# Designing a minibinder against ribosomal protein S8

The binder covered a patch of ribosomal protein S8 from Thalassiosirales where a helix lies beside a set of strands. The helix offered a tryptophan and acidic side chains, while the strands presented aromatic and aliphatic residues among lysines.

Target sequence: MKNTIWNIATDLRNSQTSRRNFIFQPKTKLIVAFLNILWDEGFILGYKIYDSDPNLLKIFLKYKNGKPAMGSLKLISKPSHQIYYSASHLWKLDTKKSLIILTTHKGLMTIHECKQTHTGGKPLFIIK

Starting sequence of the 64-residue binder: QRPDDAVDEEKDGTIYFWDANGRRQALPRNASERELRRDARLLAAARRMSVEDAARFFRRLLAQ

Co-folded model of the target and the binder:
């Protein structure tokens, strides 16, 4: 639990630097929700449930012009810096050139989804 | 799309996925290039992918 988000962030960063074609991660609701956002944003090619172990996901990494399709990925889950933002406060954030992904009572959501649904949350990832 | 609509692969190598209308589609392991491109267009519409990226994804699934 405490290392799940750290593990996928570290694995993605290291694997993209090493130009791997795929990685494995445990199949959890949180990882699936995160991967669905990455897939729809064009940062990964896709993912599937691993045939040999249904508790694992095989994640296919995406590269464009020899570089990872996903830019820098930063985790914002330090306990001392977890700040809740209301939907109205989210509109005040500067999101130029970055994608913020938040935890909400509805699950993981992009900042754009939070604005559209008037849902507040706690920032979890920033992708530039 | 449903939350658990990950792409699935059966033991015979057939790939199953959901299109933009929520219908389950199949790509057999021996699919022709034309069949692969057709299904790539369906996946691309469902997942906001380019057709090229969807085709690349399917080719990687079939190559394993």
């Amino acid at each position: 639990m405490k290392n799940t988000i750290w593990n996928i962030a570290t694995d993605l960063r290291n694997s993209q630097t090493s130009r791997r074609n795929f990685i494995f991660q445990p199949k959890t609701k949180l990882i699936v929700a995160f991967l669905n956002i990455l897939w729809d944003e064009g940062f990964i090619l896709g993912y599937k449930i691993y045939d040999s172990d249904p508790n694992l996901l095989k994640i296919f990494l995406k590269y464009k012009n020899g570089k990872p399709a996903m830019g820098s990925l930063k985790l914002i889950s330090k306990p001392s810096h977890q700040i809740y933002y209301s939907a109205s406060h989210l509109w005040k954030l500067d999101t130029k050139k970055s994608l913020i992904i938040l935890t909400t009572h509805k699950g993981l959501m992009t900042i754009h989804e939070c604005k559209q649904t008037h849902t507040g949350g706690k920032p979890l990832f920033i992708i530039k | 799309q449903r939350p658990d609509d990950a792409v699935d692969e059966e033991k015979d190598g057939t790939i199953y996925f959901w299109d933009a209308n929520g219908r389950r589609q199949a790509l057999p392991r021996n699919a022709s290039e034309r069949e692969l491109r057709r299904d790539a267009r369906l996946l691309a519409a469902a997942r906001r992918m380019s057709v090229e990226d969807a085709a690349r994804f399917f080719r990687r699934l079939l190559a394993q």

All structures and binding outcomes described here were computed, and none was measured. Each variant was made from the parent sequence, meaning the best design up to that point, and compared with it. Mutations were carried forward only where stated.

1. A6P/R60L. Binder Ala6, in a loop, lay against target Tyr47 and Ile49. Binder Arg60, in the second helix, touched target Leu45 and Phe60 and hydrogen-bonded to the target's Leu61 backbone. The pair was predicted to stabilize the complex greatly, and this variant became the parent sequence. Pro6 additionally reached target Val32 and Leu57, while Leu60 kept only Phe60. Binder Asp4, Val7 and Asp8 gained contacts with target Asn36, Trp39 and Ile49, respectively. Proline may have stiffened the loop in a complementary shape, although neither mutation was tested alone.

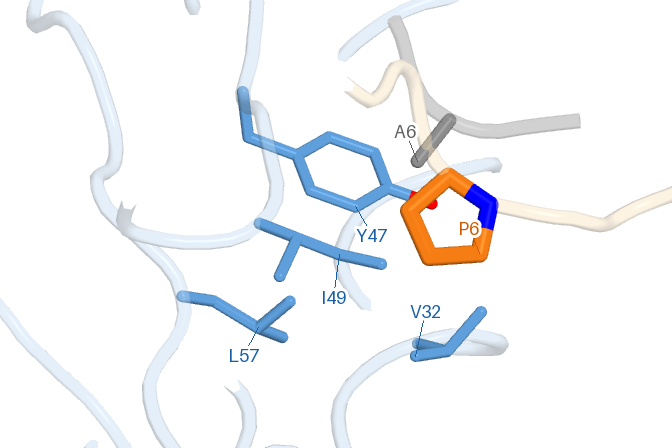
A6P beside target Val32, Tyr47, Ile49 and Leu57, with the old side chain gray, the new one orange and target residues blue. The close-ups each come from a single predicted structure, whose polar contacts are dashed; some don't hold up in repeat predictions, and the text doesn't count them.

2. E9V/M49R. Binder Glu9, on the first strand, formed a salt bridge with target Lys48 near the like-charged Asp51, and binder Met49 rested on target Trp39 and Leu45. The variant probably bound far worse, according to the prediction. It could not be placed reliably, but losing a charge pair while putting arginine against a hydrophobic patch offered a plausible explanation.

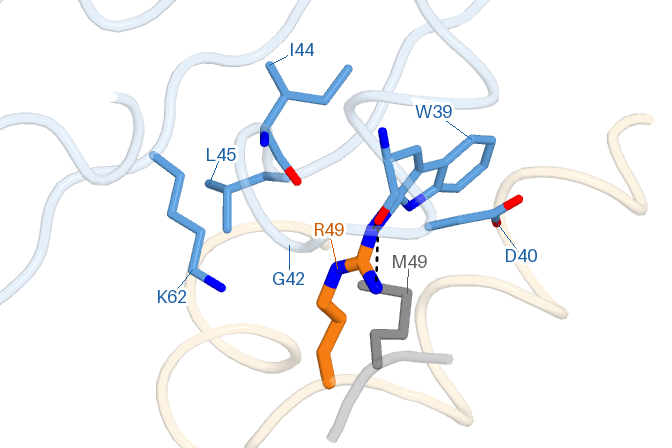
M49R with target Trp39, Asp40, Leu45 and Lys62.

3. V7D/A46M. Binder Val7 touched target Trp39 and Lys48 and shared a main-chain hydrogen bond with Ile49, while binder Ala46, in the first helix, grazed target Asp40. Under these mutations, predicted binding was far worse. No dependable arrangement emerged. Stripping water from an aspartate beside the tryptophan may have been costly.

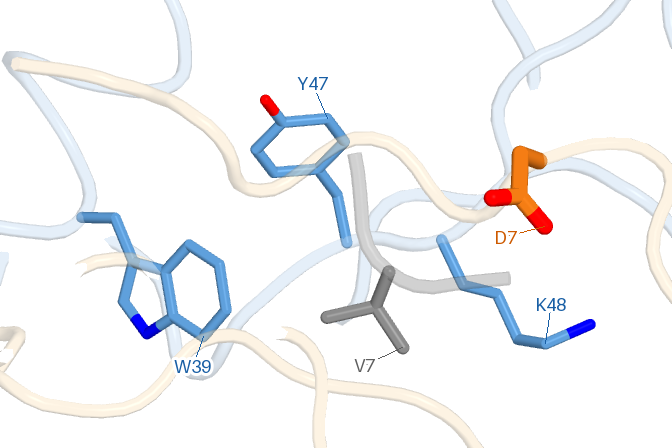
V7D laid onto the parent's pose, with target Trp39, Tyr47 and Lys48.

4. E9V/R56Q. Binder Glu9 paired with target Lys48, and binder Arg56, in the second helix, leaned on target Leu45. The computed effect on binding was strongly negative. Gln56 preserved the Leu45 contact, but Val9 only brushed Lys48 and Asp51, and binder Arg48 lost its salt bridge to target Glu41. Weaker charge pairing seemed the likely cause.

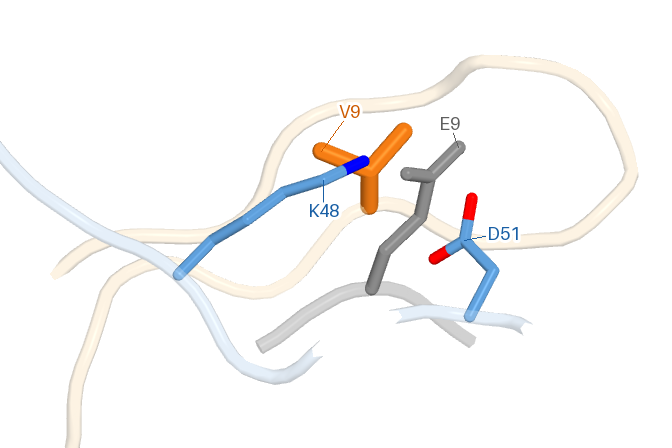
E9V with target Lys48 and Asp51.

5. R2T/L61Y. Binder Arg2, near the N-terminus, formed a salt bridge with target Asp40, and binder Leu61, in the second helix, sat against target Lys48 and Phe60. The mutations were predicted to destabilize the complex severely. Thr2 made no lasting contact, and Tyr61 engaged Lys48 but left Phe60. Binder Val7 and Asp8 also lost their hold on target Ile49, so the bulkier ring may have disturbed the neighboring segment.

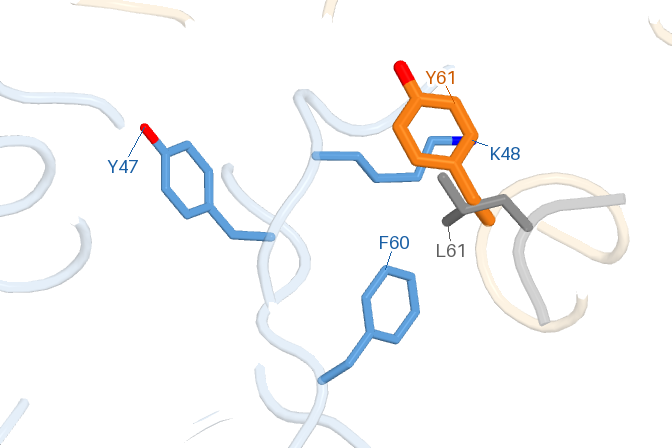
L61Y with target Tyr47, Lys48 and Phe60.

6. D8S/E9P. On the binder's first strand, Asp8 lay against target Ile49 and Glu9 paired with target Lys48. This variant was expected to bind worse. Both new residues merely skimmed the target, binder Val7 left target Trp39, and binder Arg48 lost its bridge to target Glu41. Proline lacks both the charge and a backbone NH, so it may have unsettled the strand as well.

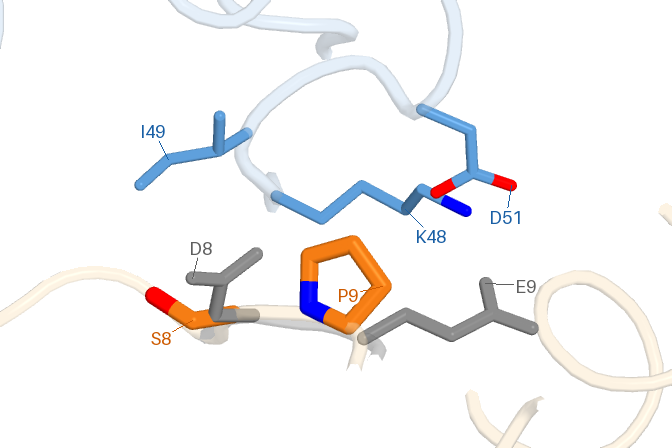
D8S/E9P with target Lys48, Ile49 and Asp51.

7. R2E/P6I. Binder Arg2 paired with target Asp40, and binder Pro6 nestled among target Val32, Tyr47, Ile49 and Leu57. Under R2E/P6I, modelled binding was much worse. Glu2 found no steady partner, while Ile6 kept those neighbors except Leu57. Reversing the charge near Asp40 and freeing the loop's backbone could both have contributed.

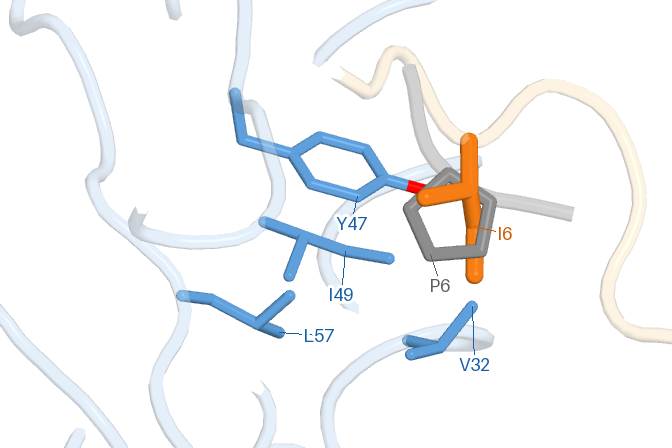
P6I with target Val32, Tyr47, Ile49 and Leu57.

8. P6D/E9D. Binder Pro6 occupied the hydrophobic patch around target Tyr47, and binder Glu9 reached target Lys48. The predicted effect on binding was sharply negative. The binder's position was left uncertain. On chemical grounds, a carboxylate would suit that patch poorly, and the shorter Asp9 might struggle to reach the lysine.

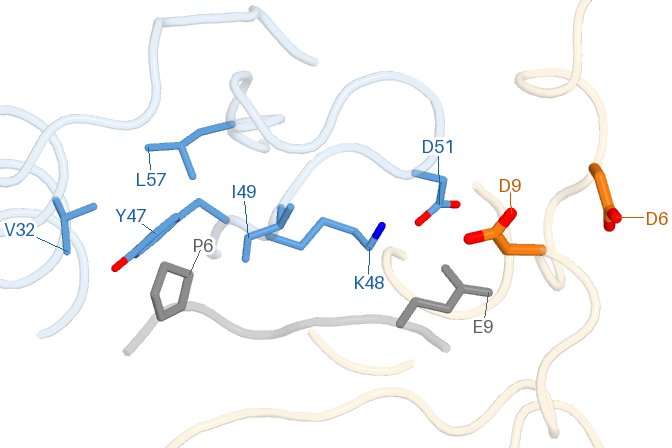
P6D/E9D laid onto the parent's pose, with target Val32, Tyr47, Lys48, Ile49 and Asp51.

9. D8K/L61M. Binder Asp8 touched target Ile49, and binder Leu61 touched target Lys48 and Phe60. The pair greatly destabilized the modelled complex. Met61 retained those partners, but Lys8 had no persistent contact. Binder Asp4 and Arg47 lost hydrogen bonding involving target Asn36, and binder Arg48 lost its bridge to target Glu41, suggesting a wider shift along the target's helix.

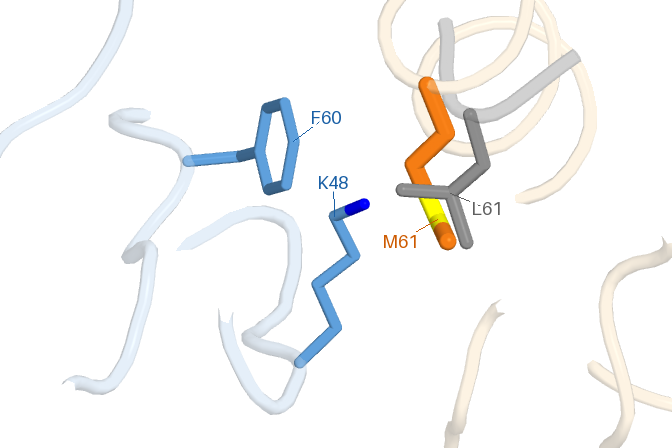
L61M with target Lys48 and Phe60.

10. E9R/L43N. Binder Glu9 paired with target Lys48, while binder Leu43, in the first helix, covered part of target Trp39. The variant was predicted to bind far worse. No trustworthy complex was obtained. Arginine may have repelled the lysine, and polar asparagine was likely a poor substitute for leucine against the indole ring.

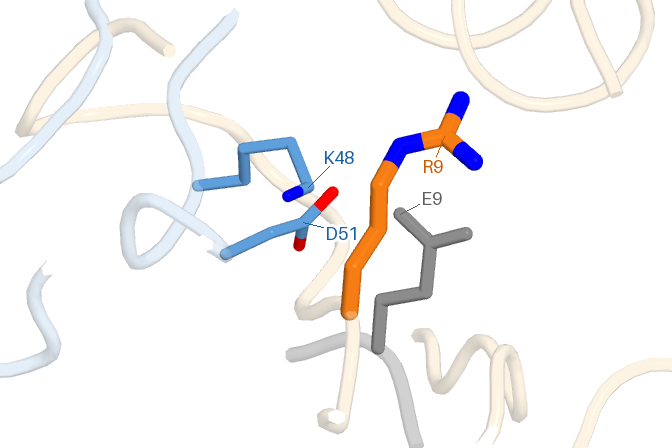
E9R laid onto the parent's pose, with target Lys48 and Asp51.

11. D4N/L61I. The backbone of binder Asp4 hydrogen-bonded to target Asn36, and binder Leu61 lay against target Lys48 and Phe60. Under D4N/L61I, predicted binding was better, and this variant became the parent sequence. Asn4 only brushed target Val32, Asn36 and Tyr47, while Ile61 kept the leucine's partners. These contacts did not explain the gain, and neither mutation could be credited alone.

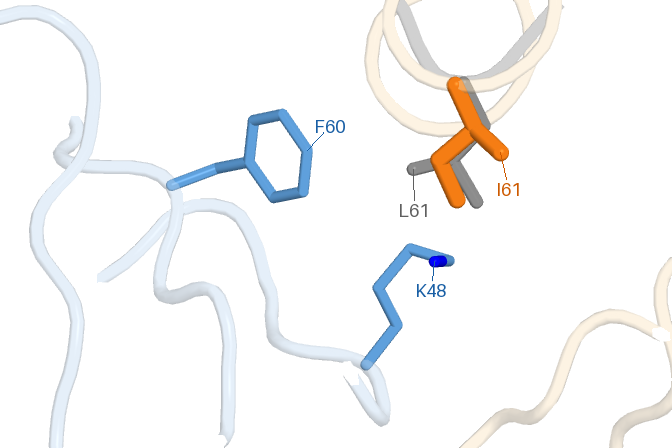
L61I with target Lys48 and Phe60.

12. R2K/D53G. Binder Arg2 paired with target Asp40. Binder Asp53, in the second helix, touched target Leu45 and formed a salt bridge with Lys62. The computed effect on binding was heavily negative. Neither replacement held a contact, and binder Met49 and Phe57 also came away from Leu45. Lysine apparently could not reproduce arginine's pairing, and glycine may have loosened the helix.

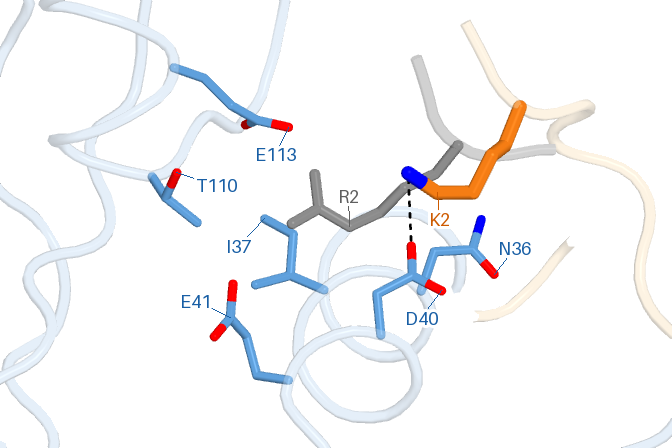
R2K with target Asn36, Ile37, Asp40, Glu41 and Glu113.

13. M49R/L60I. Binder Met49, in the loop between the helices, rested on target Trp39 and Leu45, and binder Leu60 on target Phe60. The mutations were predicted to destabilize the complex greatly. The binder could not be positioned with confidence. Both variants carrying M49R behaved this way, which pointed toward the charge on a nonpolar patch without clearing the isoleucine.

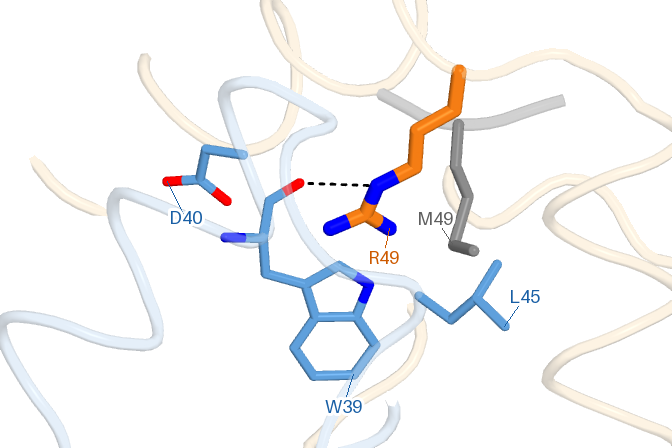
M49R with target Trp39, Asp40 and Leu45.

14. N4D/P6A. Binder Asn4 grazed target Val32, Asn36 and Tyr47, while binder Pro6 sat on target Tyr47 and Ile49. With both starting residues restored, the variant was expected to bind far worse. Asp4 made no steady contact. Ala6 kept the proline's partners, yet binder Val7 lost target Trp39, consistent with proline acting through the shape of the loop.

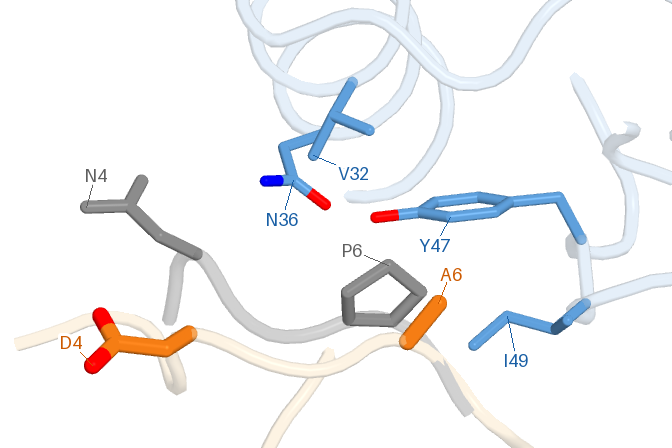
N4D/P6A with target Val32, Asn36, Tyr47 and Ile49.

15. N4Y/R47N. Binder Asn4 touched the target only lightly. Binder Arg47, in the first helix, lay on target Trp39, hydrogen-bonded to Asn36 and paired with Asp40. Under these mutations, computed binding was much worse. Asn47 retained only Trp39. Tyr4 engaged target Lys27, Val32 and Tyr47, but binder Pro6 shifted from target Ile49 to Trp39, and binder Val7 lost its main-chain bond. The new contacts apparently could not offset the missing arginine and rearranged loop.

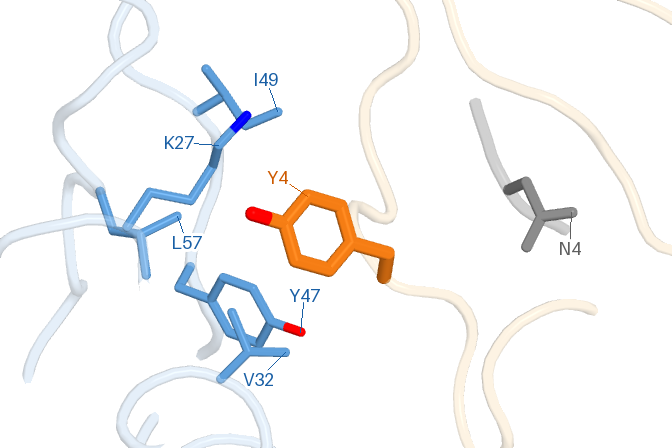
N4Y with the parent binder laid onto the new pose, near target Lys27, Val32, Tyr47 and Ile49.

16. E9G/L60R. Binder Glu9 paired with target Lys48, and binder Leu60 touched target Phe60. The predicted effect on binding was strongly negative. There was no reliable structure to inspect. Since the starting design had docked with Arg60, the lost salt bridge and a more flexible strand were reasonable suspects, though the reversion may also have mattered.

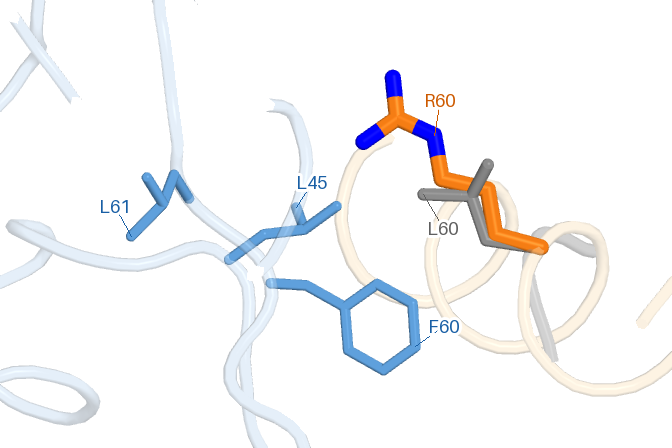
L60R laid onto the parent's pose, with target Leu45, Phe60 and Leu61.

17. R2P/N4D. Binder Arg2 bridged to target Asp40, and binder Asn4 skimmed target Val32, Asn36 and Tyr47. The pair severely destabilized the modelled complex. Pro2 had no stable partner, Asp4 grazed Val32 and Tyr47, and binder Asp8 left target Ile49. Removing a positive charge and adding a negative one near the target's acidic helix probably contributed.

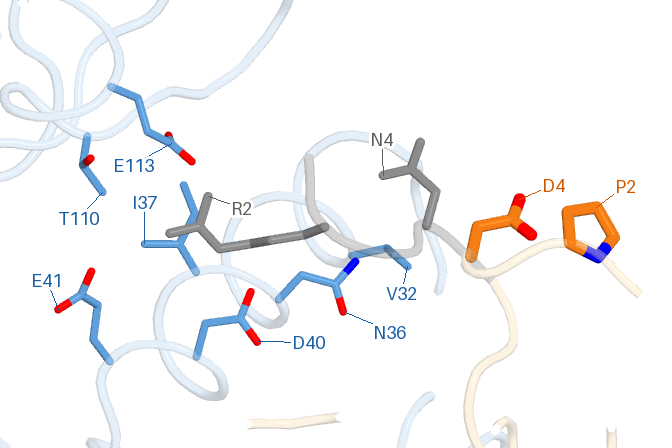
R2P/N4D with target Val32, Asn36, Asp40 and Glu41.

The best design was variant 11, which carried D4N/A6P/R60L/L61I and was predicted to bind far better than the starting design, with a confidently modelled interface.

Final sequence: QRPNDPVDEEKDGTIYFWDANGRRQALPRNASERELRRDARLLAAARRMSVEDAARFFRLILAQ

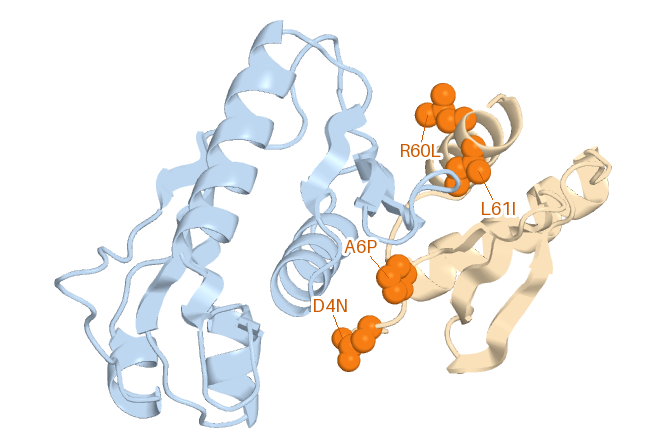
The whole final complex, with the target pale blue, the binder pale orange and the D4N/A6P/R60L/L61I side chains as orange spheres.

The predictions favored a nonpolar center over target Trp39, Leu45, Tyr47 and Phe60. The binder supplied it with aliphatic Leu43, Met49, Leu60 and Ile61 around aromatic Phe57, which spanned the patch but was never mutated. Beside it, the preferred loop had rigid Pro6 against target Tyr47 and Ile49, hydrophobic Val7 sharing a main-chain hydrogen bond with Ile49, and Asp8 resting on that same residue.

Around the rim, the predictions favored complementary charges: binder Arg2 and Arg47 for target Asp40, binder Arg48 for target Glu41, binder Glu9 for target Lys48, and binder Asp53 for target Lys62. Every variant that replaced Arg2 or Glu9 was computed to bind worse, even when the charge was kept. The changes to avoid in the binder also included charged or polar residues at positions 6, 7, 43 and 49, tyrosine or methionine at 61, and glycine or proline where the strand and second helix formed salt bridges. Because mutations always came in pairs, each preference at a single position remained an inference.